Client: The target is a tail assembly chaperone from Amycolatopsis.

Target sequence: MTNTYSLDSLKADLDKEFAPLKLEVAGEELVLRNLMRVGEKDREAVLGALKAVEALNIDEENTSPEDISVLARHIETILVIVTANGKGQKLADAVNGDVALSMRIVELWVEATQPGEAENSPA

Starting nanobody: QVKLQQSGGGLVQPGGSLRLSCAASESDLVFSRMGWYRQAPGNQRELVATIMRAGTTKYADSVKGRFTISRDNAKNTVYLQMNNLEPGDTAVYYCNLASSPDLLNSDGYWGQGTQVTVSS

Backbone model:
């Protein structure tokens, strides 16, 4: 007698612990993964893109068309990397350069994948 | 260094309303979260509500339908409208601002706290 686990049951347990954002796109559910479910190099790239967006210091007074283009590129990189099952390009195509939409998707992704640590802080 | 200045709070009877404000000293970044947490004596600090720069909101189940979070990005200020207050809402309320990388670890800058007391 041995303890037997299925890979699918282990993945389901991890999806509860490290929740993704699920987003319906053209009748298909896309899964934007929690960073703990993404490989180290991809995770570093996502964090680097977030830092690069922050460094643009974009606000209503200091926004240029070039800065918007750079912002859009970093956001698309984040979305493509975190989308599971090779579906990143489908999401990018559906967004189709709509910066406001892509920013809203990142906001939703952050909120859905945010660790519960602040809510349950042992402090 | 960002500073968060809270205002509002106080003593109110059950069923009453209060409005909390929190002003940040610096401009928000593209992806920033502002919000409110609360801590009653003997309890852990808990999420009340958050709002992202573009308007995405999240509420604790215990406050849905009674509390409304809003944000004025031009003033770097977040508000919490608290209606139909109950004794269980009595706590110190803390404002929070998080931006990358703090967005992904729920850390960041914290306000000084303000007491809300709902007394029957």
């Amino acid at each position: 007698m041995t303890n037997t686990y299925s890979l699918d049951s282990l993945k389901a347990d991890l999806d509860k612990e490290f929740a993704p954002l699920k987003l319906e796109v053209a009748g298909e559910e896309l899964v934007l993964r929690n960073l703990m479910r993404v490989g180290e190099k991809d995770r570093e790239a996502v964090l680097g893109a977030l830092k690069a967006v922050e460094a643009l210091n974009i606000d209503e007074e200091n926004t240029s068309p070039e800065d918007i283009s750079v912002l859009a590129r970093h956001i698309e990189t984040i979305l493509v990397i975190v989308t599971a099952n090779g579906k990143g390009q489908k999401l990018a195509d559906a967004v189709n350069g709509d910066v406001a939409l892509s920013m809203r998707i990142v906001e939703l992704w952050v909120e859905a994948t945010q660790p519960g640590e602040a809510e349950n802080s042992p402090a | 260094q960002v500073k968060l200045q809270q205002s509002g709070g106080g003593l109110v009877q059950p069923g009453g309303s209060l409005r909390l404000s929190c002003a940040a000293s610096e401009s928000d970044l593209v992806f920033s979260r502002m919000g409110w947490y609360r801590q009653a004596p003997g309890n852990q600090r808990e999420l009340v509500a958050t709002i992202m720069r573009a308007g995405t909101t999240k509420y604790a189940d215990s406050v849905k339908g009674r509390f409304t979070i809003s944000r004025d990005n031009a003033k770097n200020t977040v508000y919490l409208q608290m209606n139909n207050l109950e004794p269980g809402d009595t706590a110190v309320y803390y404002c929070n601002l998080a931006s990358s990388p703090d967005l992904l670890n729920s850390d960041g800058y914290w306000g000084q706290g303000t007491q809300v007391t709902v007394s029957s």

Consultant: All structures and effects here come from computational prediction, not measurement.

Client: What does D28N+A98R+P101S do to the binder?

Consultant: It is predicted to be beneficial. In CDR3, Ala98 and Pro101 have no stable partners, whereas Arg98 hydrogen-bonds to target Gln114, and Ser101 bonds to target Glu54 while resting against Lys51. In CDR1, Asp28 only grazes target Ile58, but Asn28 bonds to target Asn57. The added polar contacts probably help, though no substitution can be credited alone. This candidate becomes the parent, the design on which further candidates are built and judged.

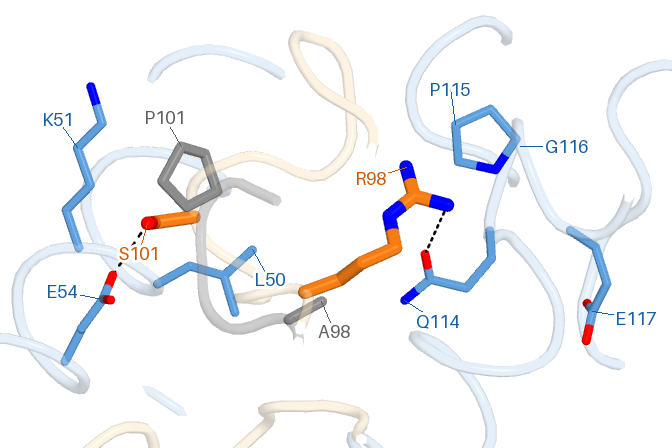
P101S and A98R near target Lys51, Glu54 and Gln114, with old side chains gray, new ones orange and target residues blue. The close-ups each come from a single predicted structure, whose polar contacts are dashed; the text follows the consensus of the predictions, so the two can differ.

Client: What about M52W+K58R+R98T?

Consultant: That is predicted to be neutral, so the parent stays. In CDR2, Trp52 keeps methionine's packing and adds a hydrogen bond to target Glu111, while Arg58 forms salt bridges with target Glu111 and Glu117, where lysine reaches only Glu117. Thr98 gives up the bond to target Gln114. Gains and losses may cancel.

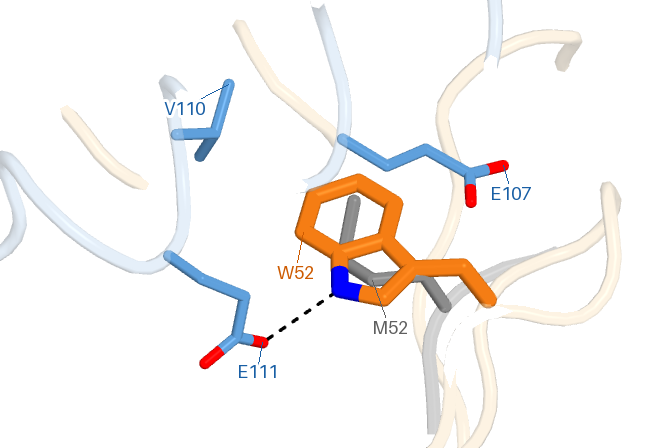
M52W beside target Glu107, Val110 and Glu111.

Client: And R53Y+A54N, in CDR2?

Consultant: The pair is predicted to be deleterious and is not kept. Tyr53 loses arginine's hydrogen bond to the backbone of target Ile58. Asn54 bonds to target Glu107, as the Ala54 backbone does, but binder Met52 loses its packing there and Thr56 its bond. The larger residues may unsettle the loop.

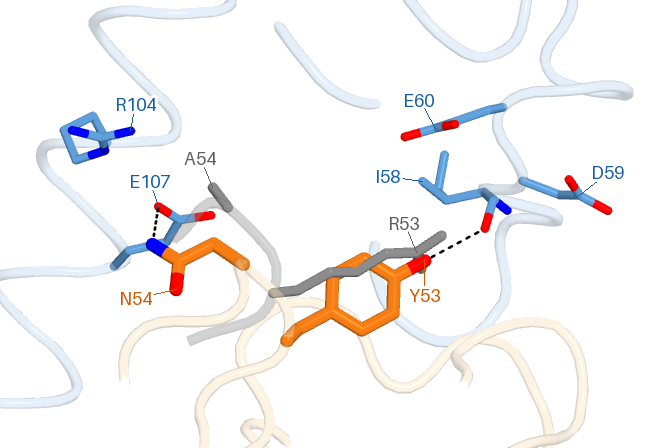
R53Y and A54N near target Ile58, Arg104 and Glu107.

Client: How does A54G+S99R fare?

Consultant: It is predicted to be strongly beneficial and becomes the parent. Gly54 keeps the backbone bond to target Glu107, and Arg99 in CDR3, like serine, only brushes target Glu54. Binder Ser101 gains contact with target Leu50, but the contacts hardly explain so large an effect. Glycine's backbone freedom or arginine's charge near an acidic surface might contribute.

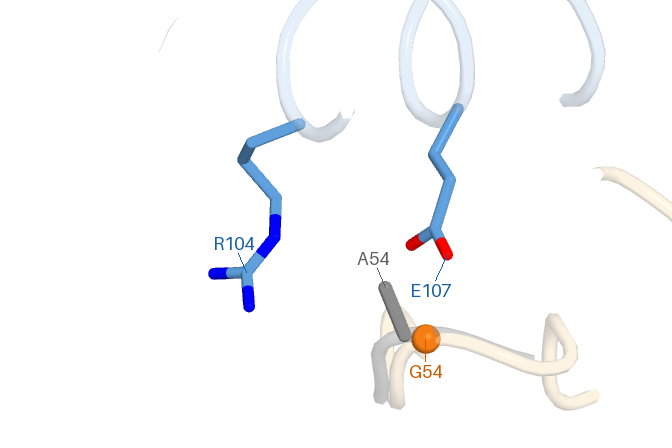
A54G beside target Arg104 and Glu107.

Client: What happens with T57F+R98L?

Consultant: This candidate is predicted to be deleterious and is set aside. Position 57 in CDR2 has no lasting target contact as either residue. Leu98 lies against target Gln114 but cannot make arginine's hydrogen bond, a plausible cost, and binder Lys58 loses its packing against target Glu111.

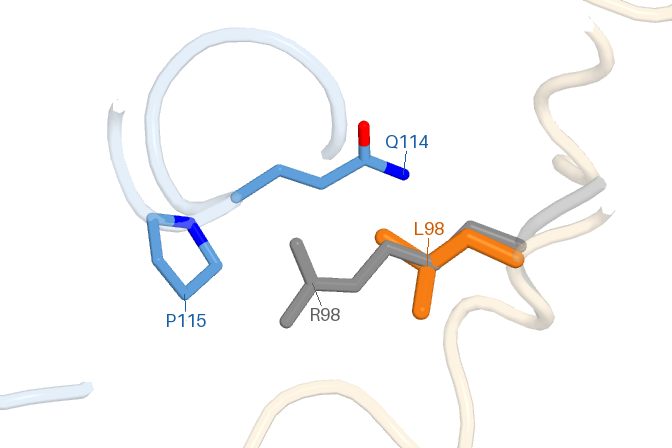
R98L beside target Gln114 and Pro115.

Client: And R33K+K58G?

Consultant: It is predicted to be deleterious, leaving the parent in place. Arg33 in CDR1 and Lys58 in CDR2 each pair with target Glu111 and Glu117. Lys33 keeps the Glu111 bridge and bonds to target Gln114, while Gly58 has no side chain to offer. The acidic patch is probably less well matched.

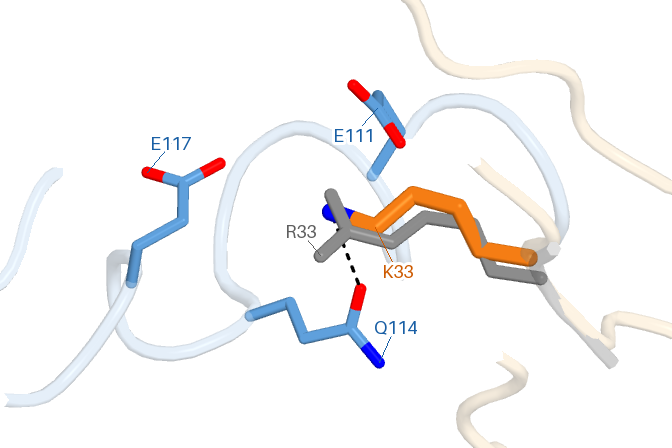
R33K among target Glu111, Gln114 and Glu117.

Client: What of L103I+L104E, in CDR3?

Consultant: Together they are predicted to be deleterious, so neither is retained. Leu104 nestles against target Leu35, Met36 and Arg43, whereas Glu104 makes only a salt bridge to Arg43. Ile103 shifts from target Gln114 and Pro115 to Leu35 and Trp109. The charge pair may not repay the lost hydrophobic contact.

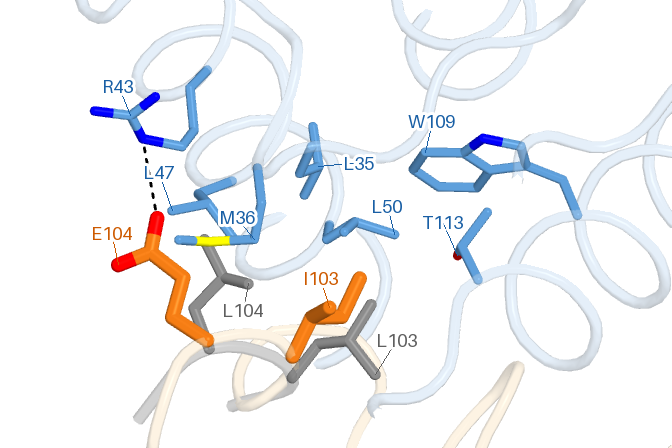
L103I and L104E near target Leu35, Met36, Arg43 and Trp109.

Client: How about R98Y+S101K?

Consultant: That is predicted to be strongly deleterious and is dropped. Tyr98 touches target Gln114 without arginine's hydrogen bond. Ser101 fits against target Leu50 and Lys51 and bonds to Glu54, but Lys101 merely skims Lys51, and neighbouring binder Ser100 loses its backbone bond to Glu54. A long cation beside a target lysine probably suits this spot poorly.

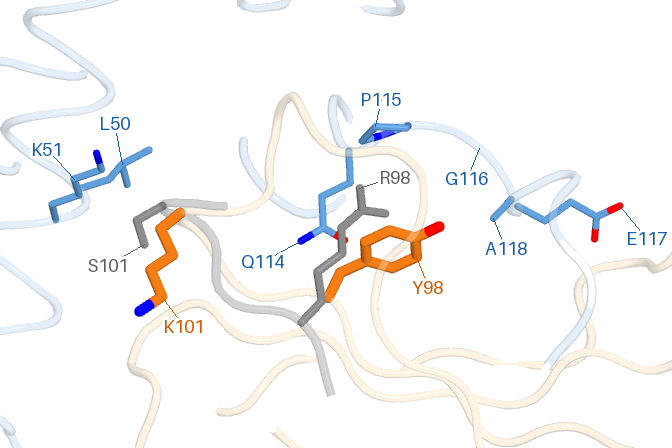
S101K and R98Y near target Leu50, Lys51 and Gln114.

Client: What does G54A+R98L+S100A give?

Consultant: It is predicted to be deleterious, and the parent stands. Ala54 keeps the backbone bond to target Glu107. Ala100 keeps serine's packing and backbone bond, losing the side-chain bond to target Glu54. Leu98 forfeits the bond to target Gln114, and binder Arg33 loses its salt bridges. The thinner polar network may be responsible, but the substitutions cannot be separated.

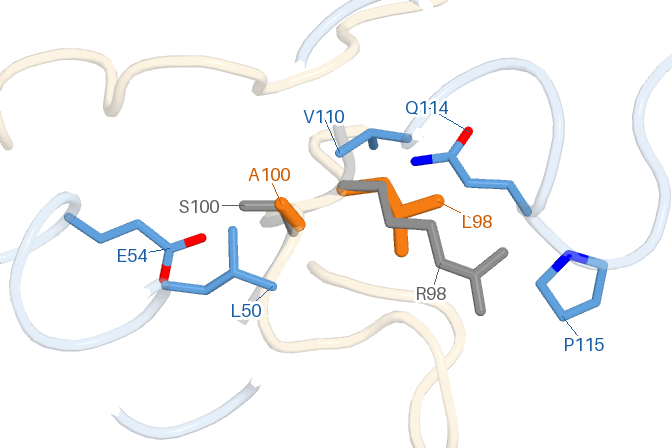
S100A and R98L near target Leu50, Glu54, Val110 and Gln114.

Client: And N28Q+Y59L+R98V?

Consultant: This set is predicted to be deleterious and goes no further. Gln28 loses asparagine's light contact around target Ile58, and binder position 59 has no stable partner either way. Val98 cannot reproduce the bond to target Gln114, while binder Arg33 and framework Tyr37 let go of target Glu117. Those polar losses seem the likelier cause.

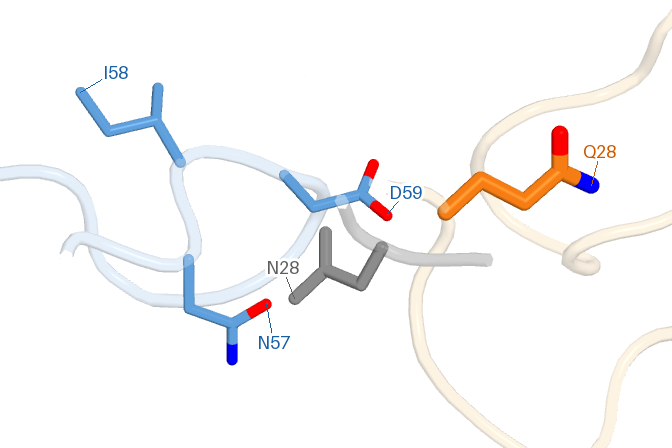
N28Q beside target Asn57, Ile58 and Asp59.

Client: What is expected of R33K+R99H+L103I?

Consultant: It is predicted to be deleterious, so nothing carries forward. His99 sits more firmly against target Glu54 than arginine does, but Ile103 loses target Pro115 and binder Arg98 loses its bond to target Gln114. Lys33 bridges to target Glu117 but not Glu111, suggesting that arginine's broad guanidinium group spans these glutamates better.

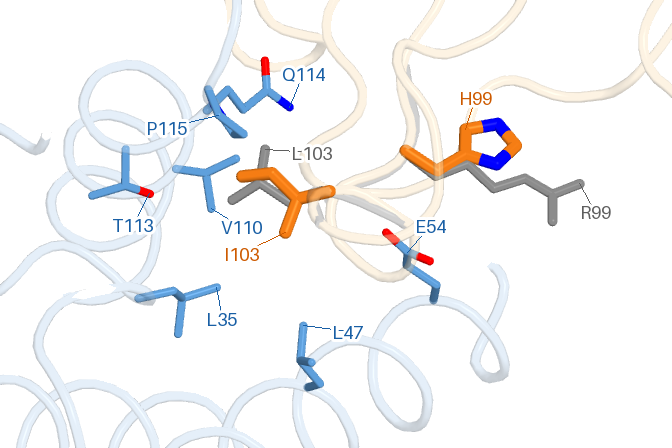
L103I and R99H near target Glu54, Gln114 and Pro115.

Client: How does R53N+T56L+S100R compare?

Consultant: It is predicted to be strongly deleterious and is discarded. Asn53 loses the bond to the backbone of target Ile58. Leu56 touches target Glu107 and Leu108 but lacks threonine's hydroxyl for bonding to Glu107. Arg100 reaches target Leu35, Trp109 and Thr113, yet abandons Glu54. Wider contact apparently fails to replace the parent's hydrogen bonds.

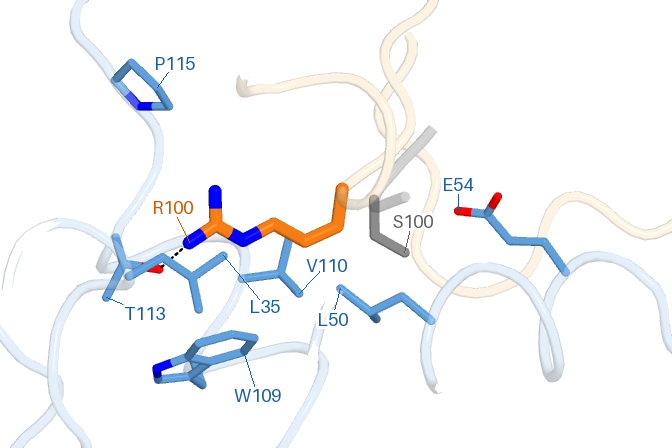
S100R among target Leu35, Leu50, Glu54, Trp109 and Thr113.

Client: And T56D+S101N+L103T?

Consultant: The combination is predicted to be strongly deleterious, and the parent remains. The binder cannot be placed reliably, so its new contacts are unknown. In the parent, Thr56 bonds to target Glu107, Ser101 bonds to target Glu54, and Leu103 covers target Gln114 and Pro115. Asp56 might repel Glu107, but that is conjecture.

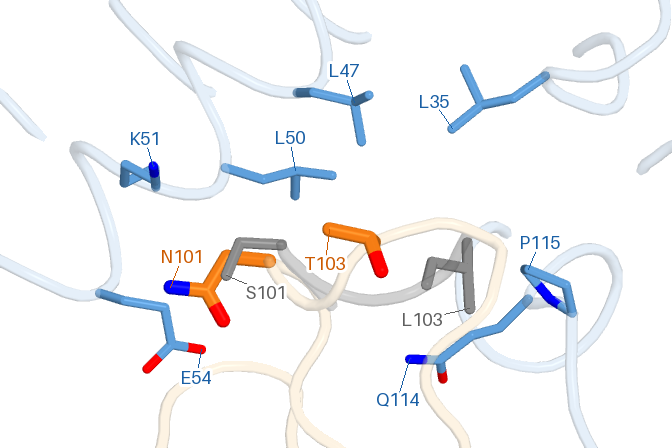
S101N and L103T with target Lys51, Glu54, Gln114 and Pro115.

Client: What about F31I+R33Y+M52H?

Consultant: It is predicted to be strongly deleterious and is not adopted. No dependable binding geometry emerges. The parent's Phe31, in CDR1, fills a largely hydrophobic patch of target Val53, Ile75, Met103, Val106 and Glu107, while its Met52 lies against target Glu107 and Val110. Losing the Phe31 ring together with the Arg33 charge could remove both packing and electrostatic anchors.

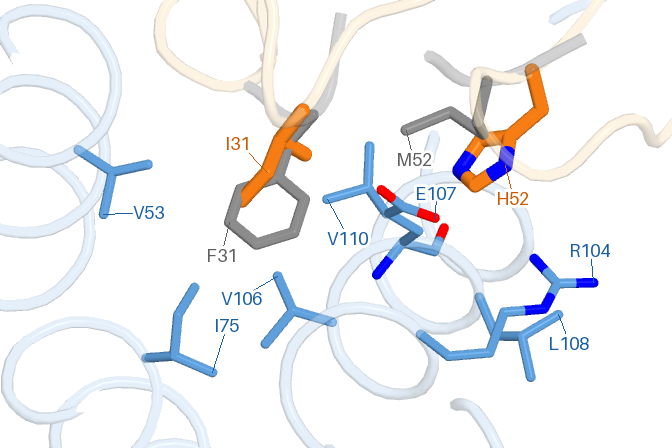
F31I and M52H with target Val53, Ile75, Val106, Glu107 and Val110.

Client: What follows from R33K+L104I?

Consultant: The pair is predicted to be deleterious, so the parent is unchanged. Lys33 bridges to target Glu111 but not Glu117, and binder Lys58 loses its hold on Glu111. Ile104 keeps target Met36 and Arg43 while trading target Leu35 for Leu47. Even with charge and hydrophobicity preserved, side-chain shape seems to matter.

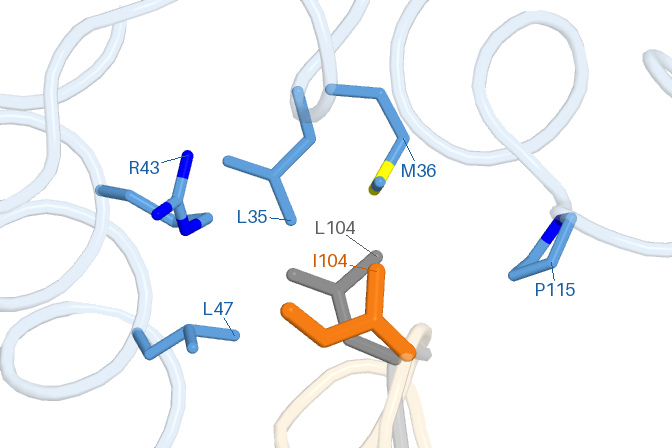
L104I among target Leu35, Met36, Arg43 and Leu47.

Client: And R53Y+G54D+G108S?

Consultant: This is predicted to be deleterious and is left behind. Asp54 gains a salt bridge to target Arg104 but puts negative charge beside target Glu107, glycine's backbone partner. Repulsion may explain why binder Met52 and Thr56 lose interactions there. Tyr53 loses the bond to target Ile58, and binder position 108 makes no lasting contact either way.

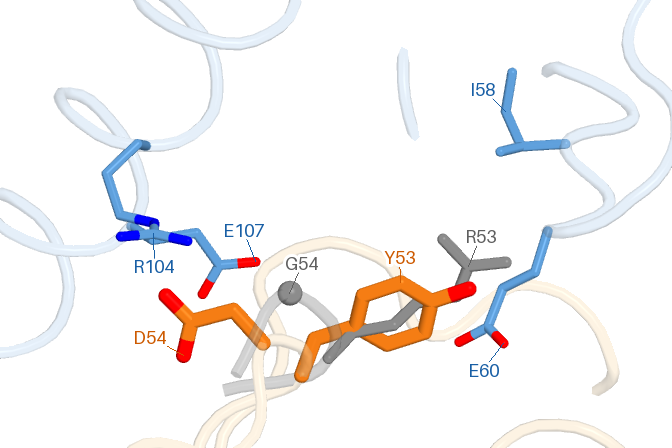
G54D and R53Y near target Ile58, Glu60, Arg104 and Glu107.

Client: How does F31Q+R33Y+S101N do?

Consultant: It is predicted to be strongly deleterious and is not kept. Its placement is too uncertain to read contacts from. Judging by the parent, Gln31 would bring a polar amide to the hydrophobic patch, Tyr33 would remove salt bridges, and Asn101 might fit less well at target Glu54.

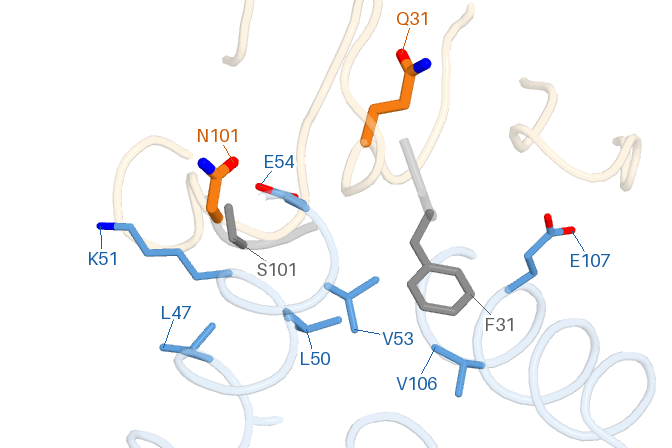
S101N and F31Q, overlaid on the parent's pose, with target Leu50, Val53, Glu54 and Val106.

Client: What about L29H+V30I+S100A?

Consultant: It is predicted to be beneficial and becomes the parent. In CDR1, His29 keeps leucine's contact with target Glu54 and adds a hydrogen bond to its backbone. Val30 touches target Val53 and Ile58, whereas the larger Ile30 meets Val53, Glu54, Leu71 and Met103. Ala100 sheds serine's side-chain bond to target Glu54 and also appears in a deleterious candidate, so the gain plausibly comes from CDR1, though no candidate isolates it.

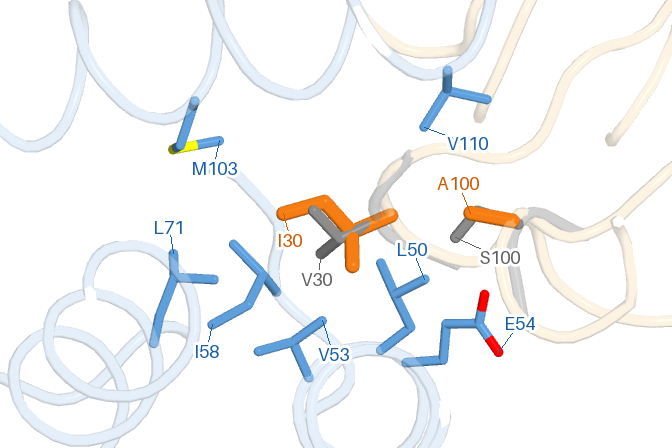
V30I and S100A among target Leu50, Val53, Glu54, Leu71 and Met103.

Client: Which design is best overall?

Consultant: That one, carrying D28N+L29H+V30I+A54G+A98R+S99R+S100A+P101S. Relative to the start, the set is predicted to be strongly beneficial, and the interface is modelled with confidence.

Final sequence: QVKLQQSGGGLVQPGGSLRLSCAASESNHIFSRMGWYRQAPGNQRELVATIMRGGTTKYADSVKGRFTISRDNAKNTVYLQMNNLEPGDTAVYYCNLRRASDLLNSDGYWGQGTQVTVSS

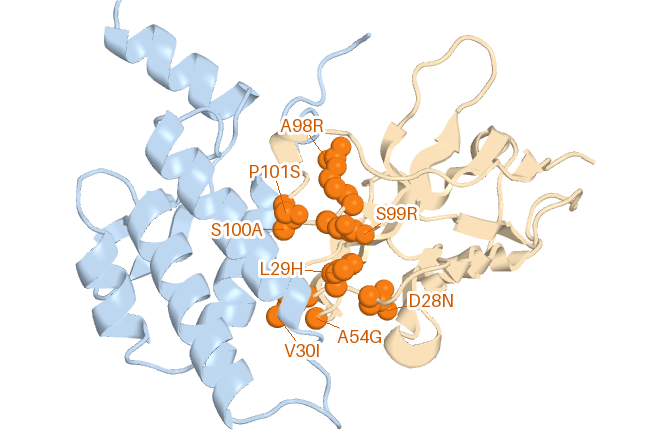
The whole final complex, with the target pale blue, the binder pale orange and side chains that differ from the start as orange spheres.

Client: So what does this target want from a binder?

Consultant: The predictions favor hydrophobic packing flanked by well-placed polar groups, although the substitutions come in sets, so individual preferences are inferences. Binder Ile30 and aromatic Phe31 cover the patch around target Val53 and Met103, while binder Leu104 suits target Leu35 and Met36. Target Glu111 and Glu117 call for the positive charges of binder Arg33 and Lys58. Binder Arg98, Arg53, Thr56 and His29 supply hydrogen bonds to target Gln114, Ile58, Glu107 and Glu54, respectively. Small residues are favored at binder positions 54, 100 and 101, where the backbone itself bonds to target glutamates.

The predictions argue against acidic residues near target Glu107 or at binder position 104, long cations at 100 or 101, and replacing Phe31 or Arg33, even with lysine for the latter. They generally favor adding contacts while preserving the existing network over trading that network for new ones.